The target is phosphoglycolate phosphatase from Bacillota.

Target sequence: MKYSHILFDLDGTLIDSKETICRSFEYALNKMQVPNSKITDVNALIGPPMLTTLQEVFGFTLDEAQKGYQYYLEEYVDNGQMFHAKLYDGVQETVHKLSQLGCFLAVATTKNEINARKIVKKQDLDIETQHVYGTYNDGTRSDKKRIITDLLDDYNITNRSEVLMVGDRHFDIIGAHEVGIDSVGVLYGCGSAKELQDAGPTYLISSINELLTII

Starting minibinder sequence: MKKEEIVEKLFELVIEFLKKRGIEPSEEFYESLDEIGKRVLEGKSLPIELWNEAMDYAIEKLGGHRDLEAANLLMAKTKEEFRKVAKSFS

All structures and changes in binding described here are computed predictions, not measurements.

Trial 1. If the starting binder is edited by N52L, it is predicted to bind much less strongly. Leucine still rests against the target's Gln130 and Tyr155 but cannot make asparagine's hydrogen bond to Tyr155, so this site on binder helix 3 probably needs a polar group. The starting design remains the reference, meaning the best design so far, on which each swap is made.

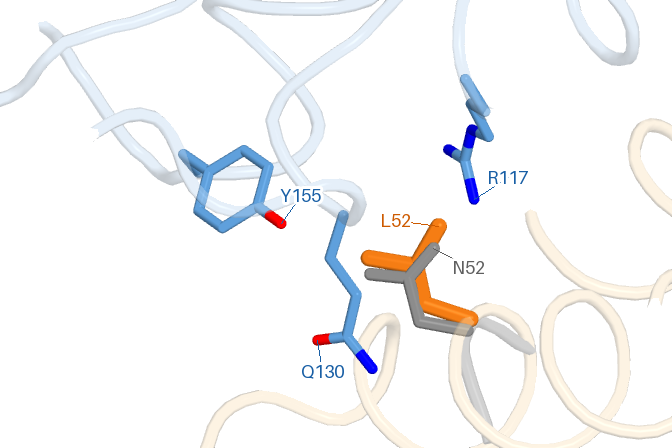
N52L, with the old side chain gray, the new one orange, and target residues Arg117, Gln130 and Tyr155 blue. Here and below, any dashes link polar atoms that lie close in one sampled model; the discussion ignores those that don't recur across predictions.

Trial 2. Compared with the reference, the binder carrying M75Q shows a loss of predicted affinity. On helix 4, glutamine keeps methionine's contact with target Tyr136 and adds hydrogen bonds there and to the neighboring Asn137 backbone. However, the binder shifts and its Asn52 loses the hydrogen bond to target Tyr155, one of several losses that may outweigh the gains.

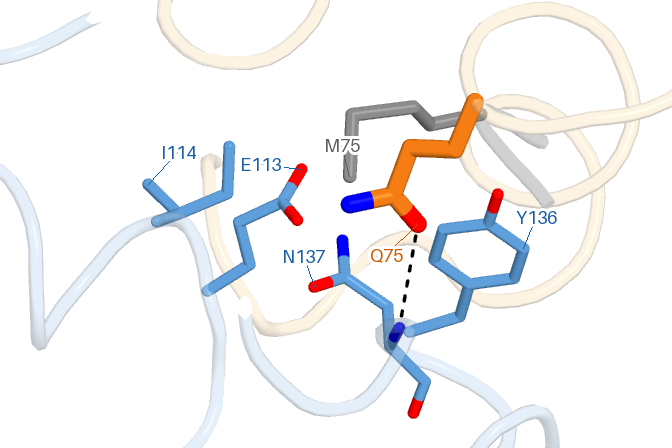
M75Q beside target Tyr136 and Asn137.

Trial 3. In this binder, M55E sharply reduces predicted binding. The helix 3 methionine lies against target Arg117. Glutamate forms a salt bridge with that arginine and a hydrogen bond to target Tyr136, but sits near target Glu113. Repulsion and the cost of stripping water from a charge may exceed the benefit.

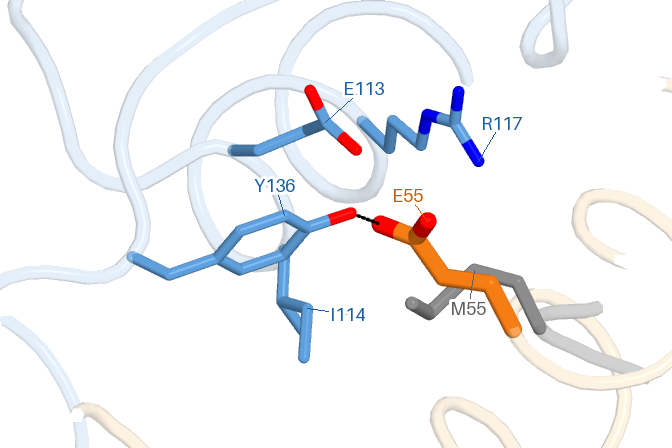
M55E among target Glu113, Arg117 and Tyr136.

Trial 4. With I48N, the binder is expected to bind far less strongly. Isoleucine on helix 3 nestles against target Asp154 and Tyr155, whereas the asparagine variant cannot be placed reliably. Nonpolar packing here may help anchor the helix.

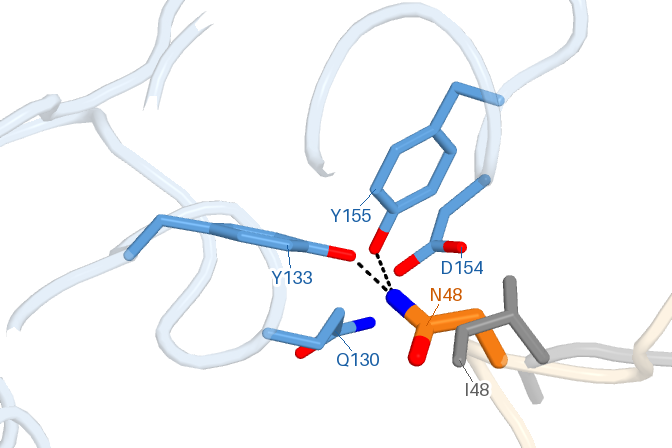
I48N near target Asp154 and Tyr155.

Trial 5. Relative to the reference, the binder carrying N72S gains predicted affinity. On helix 4, asparagine touches target Ile114 and Tyr136 and hydrogen-bonds to the Thr135 backbone. Serine instead bonds to target Asn112 and touches Asn137. The smaller side chain may let the binder settle closer, since its Leu62 now reaches target Ile114 and its Glu69 reaches target Leu73. This variant becomes the reference.

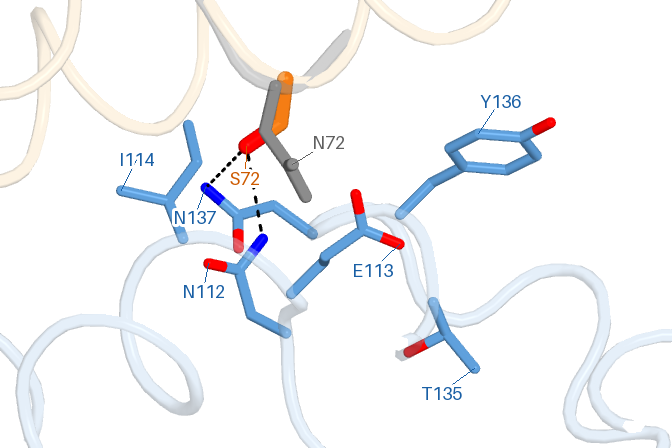
N72S with target Asn112, Ile114, Thr135, Tyr136 and Asn137.

Trial 6. The swap L68K greatly weakens modelled binding. Leucine on helix 4 covers target Ile114, while lysine contacts target Asn137 instead. Binder Leu62 also leaves Ile114, suggesting that the charge breaks up a small hydrophobic cluster.

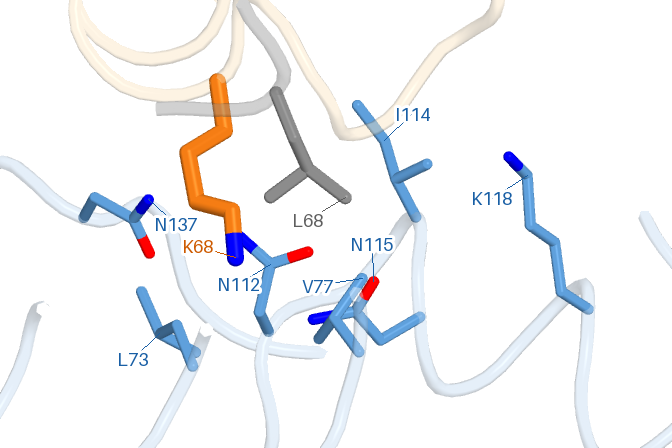
L68K near target Ile114 and Asn137.

Trial 7. If the reference is edited by E69Q, it is predicted to bind about as strongly. Like glutamate, glutamine at this helix 4 position hydrogen-bonds to target Gln70 and touches target Leu73, so the charge appears dispensable. The swap is not carried forward.

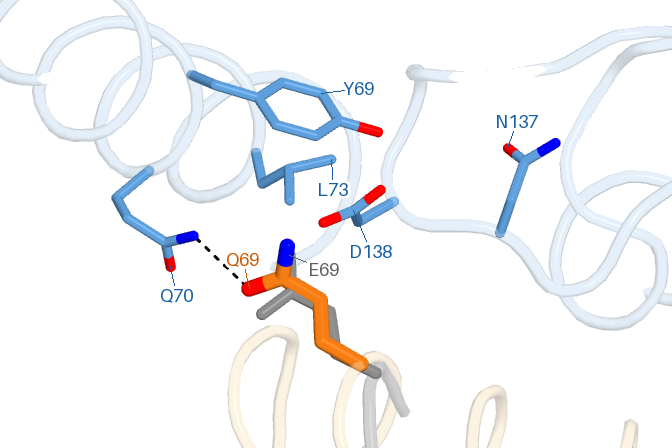
E69Q beside target Gln70, Leu73 and Asn137.

Trial 8. Against the reference, the binder carrying R83P shows a large loss of computed affinity. Arginine on helix 4 forms salt bridges with target Asp150 and Asp154, and the variant has no dependable bound arrangement. Proline removes the charge and can also distort a helix, so either could be responsible.

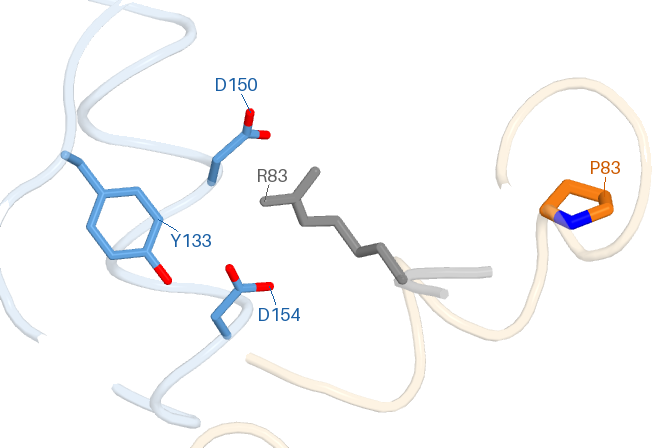
R83P laid onto the earlier design's pose, near target Asp150 and Asp154.

Trial 9. At the same position, R83L severely reduces predicted binding. The binder's placement is again uncertain. Leucine suits a helix but cannot pair with the target's aspartates, which points to the lost salt bridges as the problem common to both swaps.

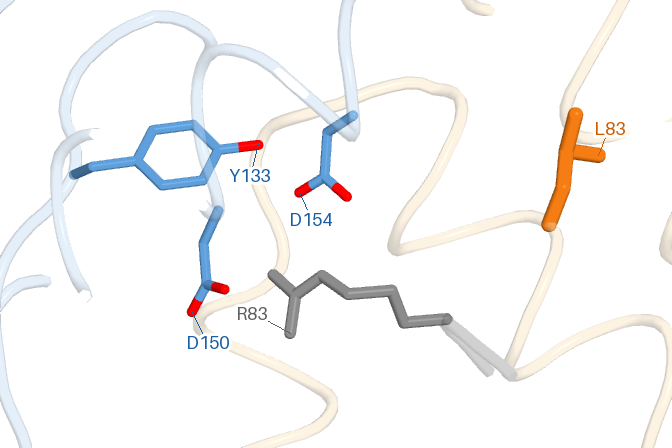
R83L overlaid on the earlier design's pose, with target Asp150 and Asp154.

Trial 10. Given D56G, the binder is expected to bind about as strongly as before. Glycine gives up the hydrogen bond from the helix 3 aspartate to target Gln130 and makes no lasting contact of its own. That bond seems to contribute little, and the reference keeps aspartate.

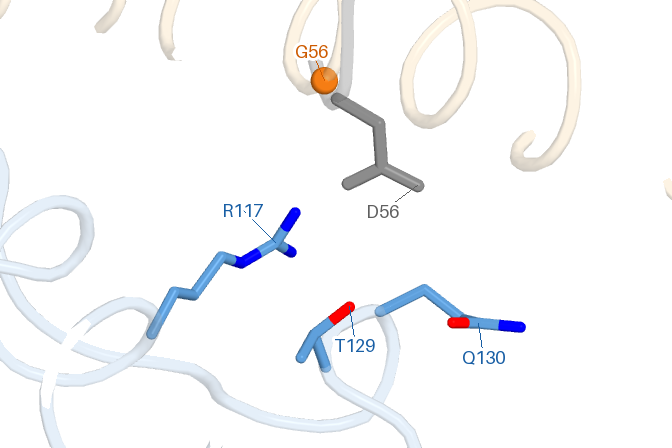
D56G near target Arg117, Thr129 and Gln130.

Trial 11. In comparison to the reference, the R66T binder shows a steep drop in predicted affinity. Arginine, near the start of helix 4, touches and hydrogen-bonds to target Gln70. With threonine there is no trustworthy model of the complex, so the contacts cannot establish a cause.

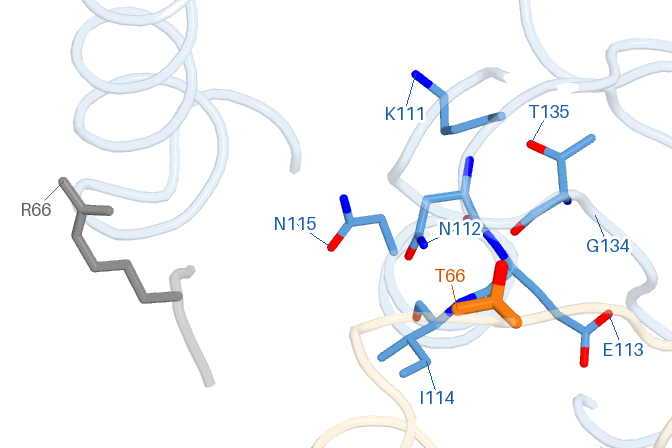
R66T laid onto the earlier design's pose, with target residues Lys111 to Asn115, Gly134 and Thr135.

Trial 12. In this binder, L62K strongly reduces computed binding. The loop leucine leans on target Ile114, but lysine finds no steady partner, and binder His65 loses contact with target Gln70, Leu73 and Glu74. A new salt bridge from binder Arg66 to target Asp78 apparently does not compensate.

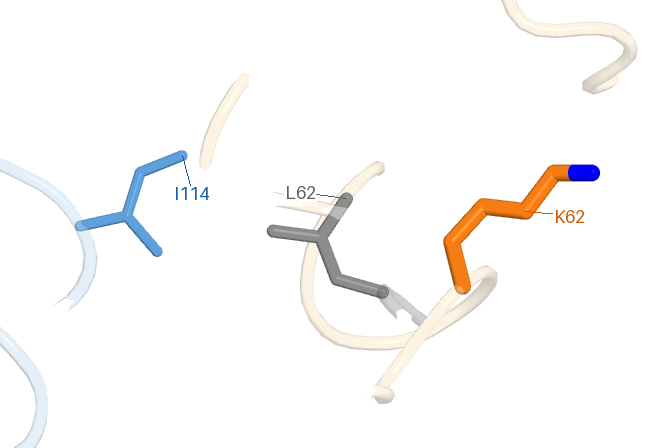
L62K beside target Ile114.

Trial 13. If the binder takes R66P, it is predicted to bind much less strongly. Proline drops the contact with target Gln70, and nearby binder residues Leu62, His65 and Glu69 each lose some packing. This spread suggests a disturbed backbone around the start of helix 4.

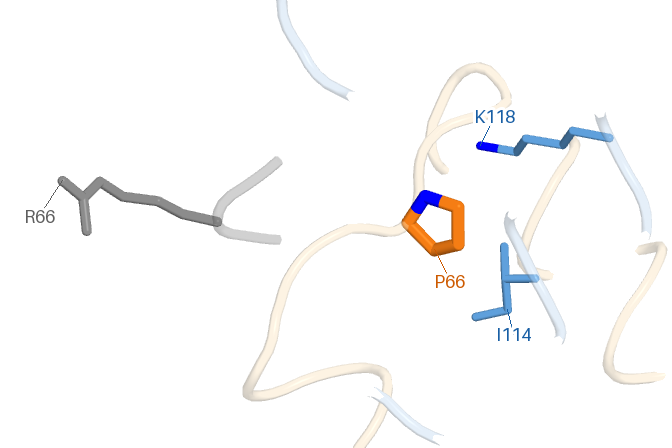
R66P, with the old binder laid onto the new pose and target Ile114 and Lys118 drawn.

Trial 14. Compared with the reference, the binder carrying L46K loses modelled affinity. Both side chains at this loop position lie against target Tyr155. Elsewhere, salt bridges form while binder Asp56 loses its bond to target Gln130. The contacts do not clearly explain the result, though leucine may be the better partner for an aromatic ring.

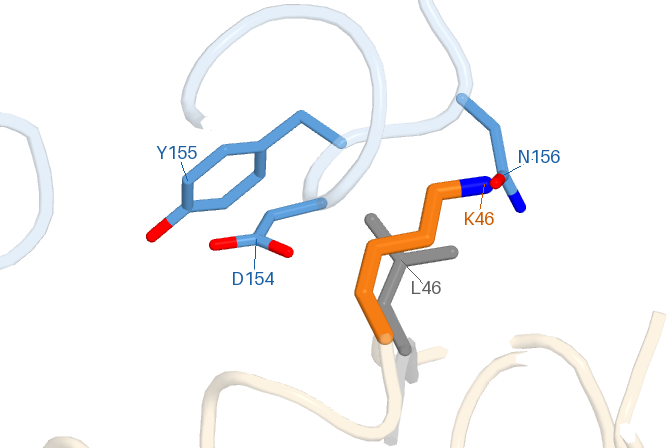
L46K near target Asp154, Tyr155 and Asn156.

Trial 15. The swap R66E leaves predicted binding essentially unaltered. Glutamate only grazes target Gln70, so neither arginine's hydrogen bond nor its positive charge seems necessary. Arginine and glutamate both suit helices better than threonine or proline, suggesting that backbone preference governs this position. The reference is unchanged.

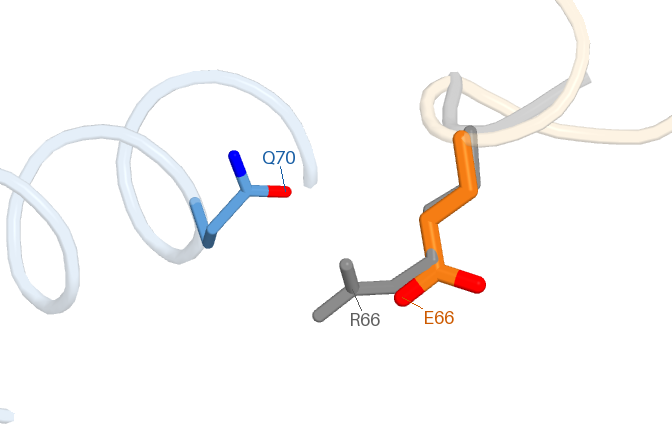
R66E beside target Gln70.

Trial 16. Edited by E80Y, the binder is expected to bind far less strongly. The helix 4 glutamate forms a salt bridge with target Arg146, despite lying near the like charge of target Asp150. The tyrosine variant has no well-defined placement, perhaps because of the lost pairing or the bulky ring.

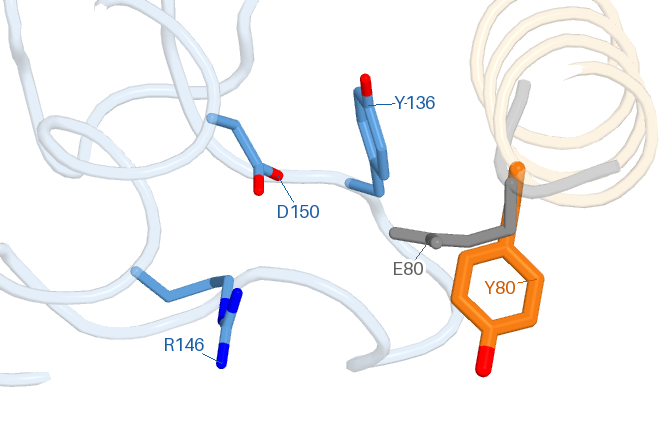
E80Y among target Tyr136, Arg146 and Asp150.

Trial 17. Relative to the reference, the binder carrying I59Q shows a large loss of predicted affinity. Isoleucine on helix 3 fits against target Ile114 and Lys118, whereas glutamine merely brushes target Ile114 and Arg117. Binder Met55 and Leu62 lose their packing too, so a long polar side chain seems a poor fit.

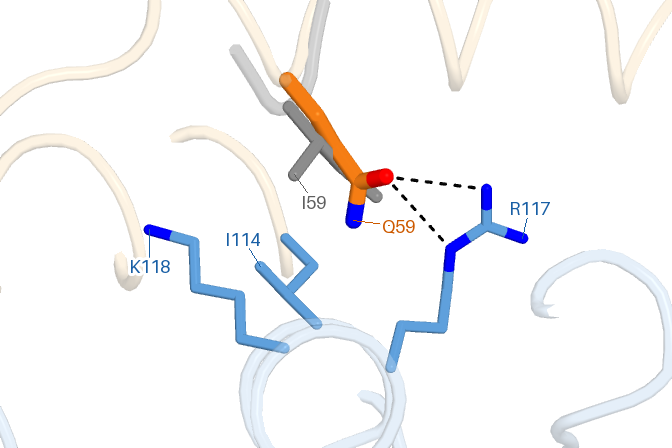
I59Q facing target Ile114, Arg117 and Lys118.

Trial 18. In this binder, I59A boosts predicted binding. Alanine gives up isoleucine's packing, but its backbone hydrogen-bonds to target Lys118. Along helix 3, binder Glu49 gains a hydrogen bond to target Gln130, and binder Asn52 gains bonds to target Arg117 and Gln130. A small side chain may let the helix reseat, offsetting losses such as the contact of binder Leu62 with target Ile114. This variant becomes the reference.

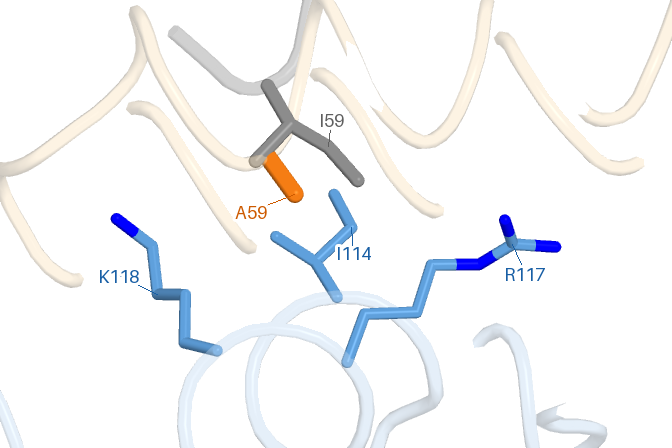
I59A facing target Ile114, Arg117 and Lys118.

The best design overall carries N72S+I59A. It has a confidently modelled interface and is predicted to bind far more strongly than the starting binder.

Final sequence: MKKEEIVEKLFELVIEFLKKRGIEPSEEFYESLDEIGKRVLEGKSLPIELWNEAMDYAAEKLGGHRDLEAASLLMAKTKEEFRKVAKSFS

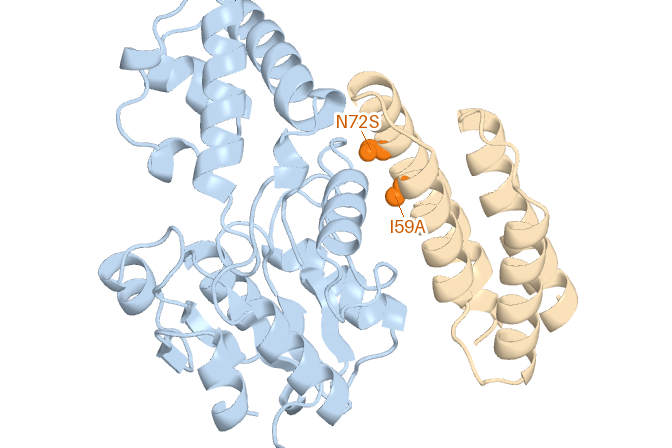
The whole final complex, with the target pale blue, the binder pale orange and the side chains changed by N72S+I59A as orange spheres.

The predictions favor a binder that meets this target mainly through helices 3 and 4. Around target Tyr155, they favor nonpolar Leu46 and Ile48 on the binder, together with its hydrogen-bonding Asn52. Target Asp150 and Asp154 call for a positive partner, supplied by binder Arg83, while target Ile114 and Tyr136 suit the binder's hydrophobic Leu68 and Met75. Binder His65 and Lys79 also make extensive contacts, although no trial tests them. At binder positions 59 and 72, the small side chains of alanine and serine fare best among those tried.

The predictions disfavor lysine in place of binder leucines 46, 62 and 68, a negative charge at 55, glutamine at 59 or 75, tyrosine in place of Glu80, and poor helix formers at 66. They tolerate D56G, E69Q and R66E, each tested before I59A. Added hydrogen bonds or salt bridges do not by themselves improve predicted binding, especially when they come with lost packing or a nearby like charge.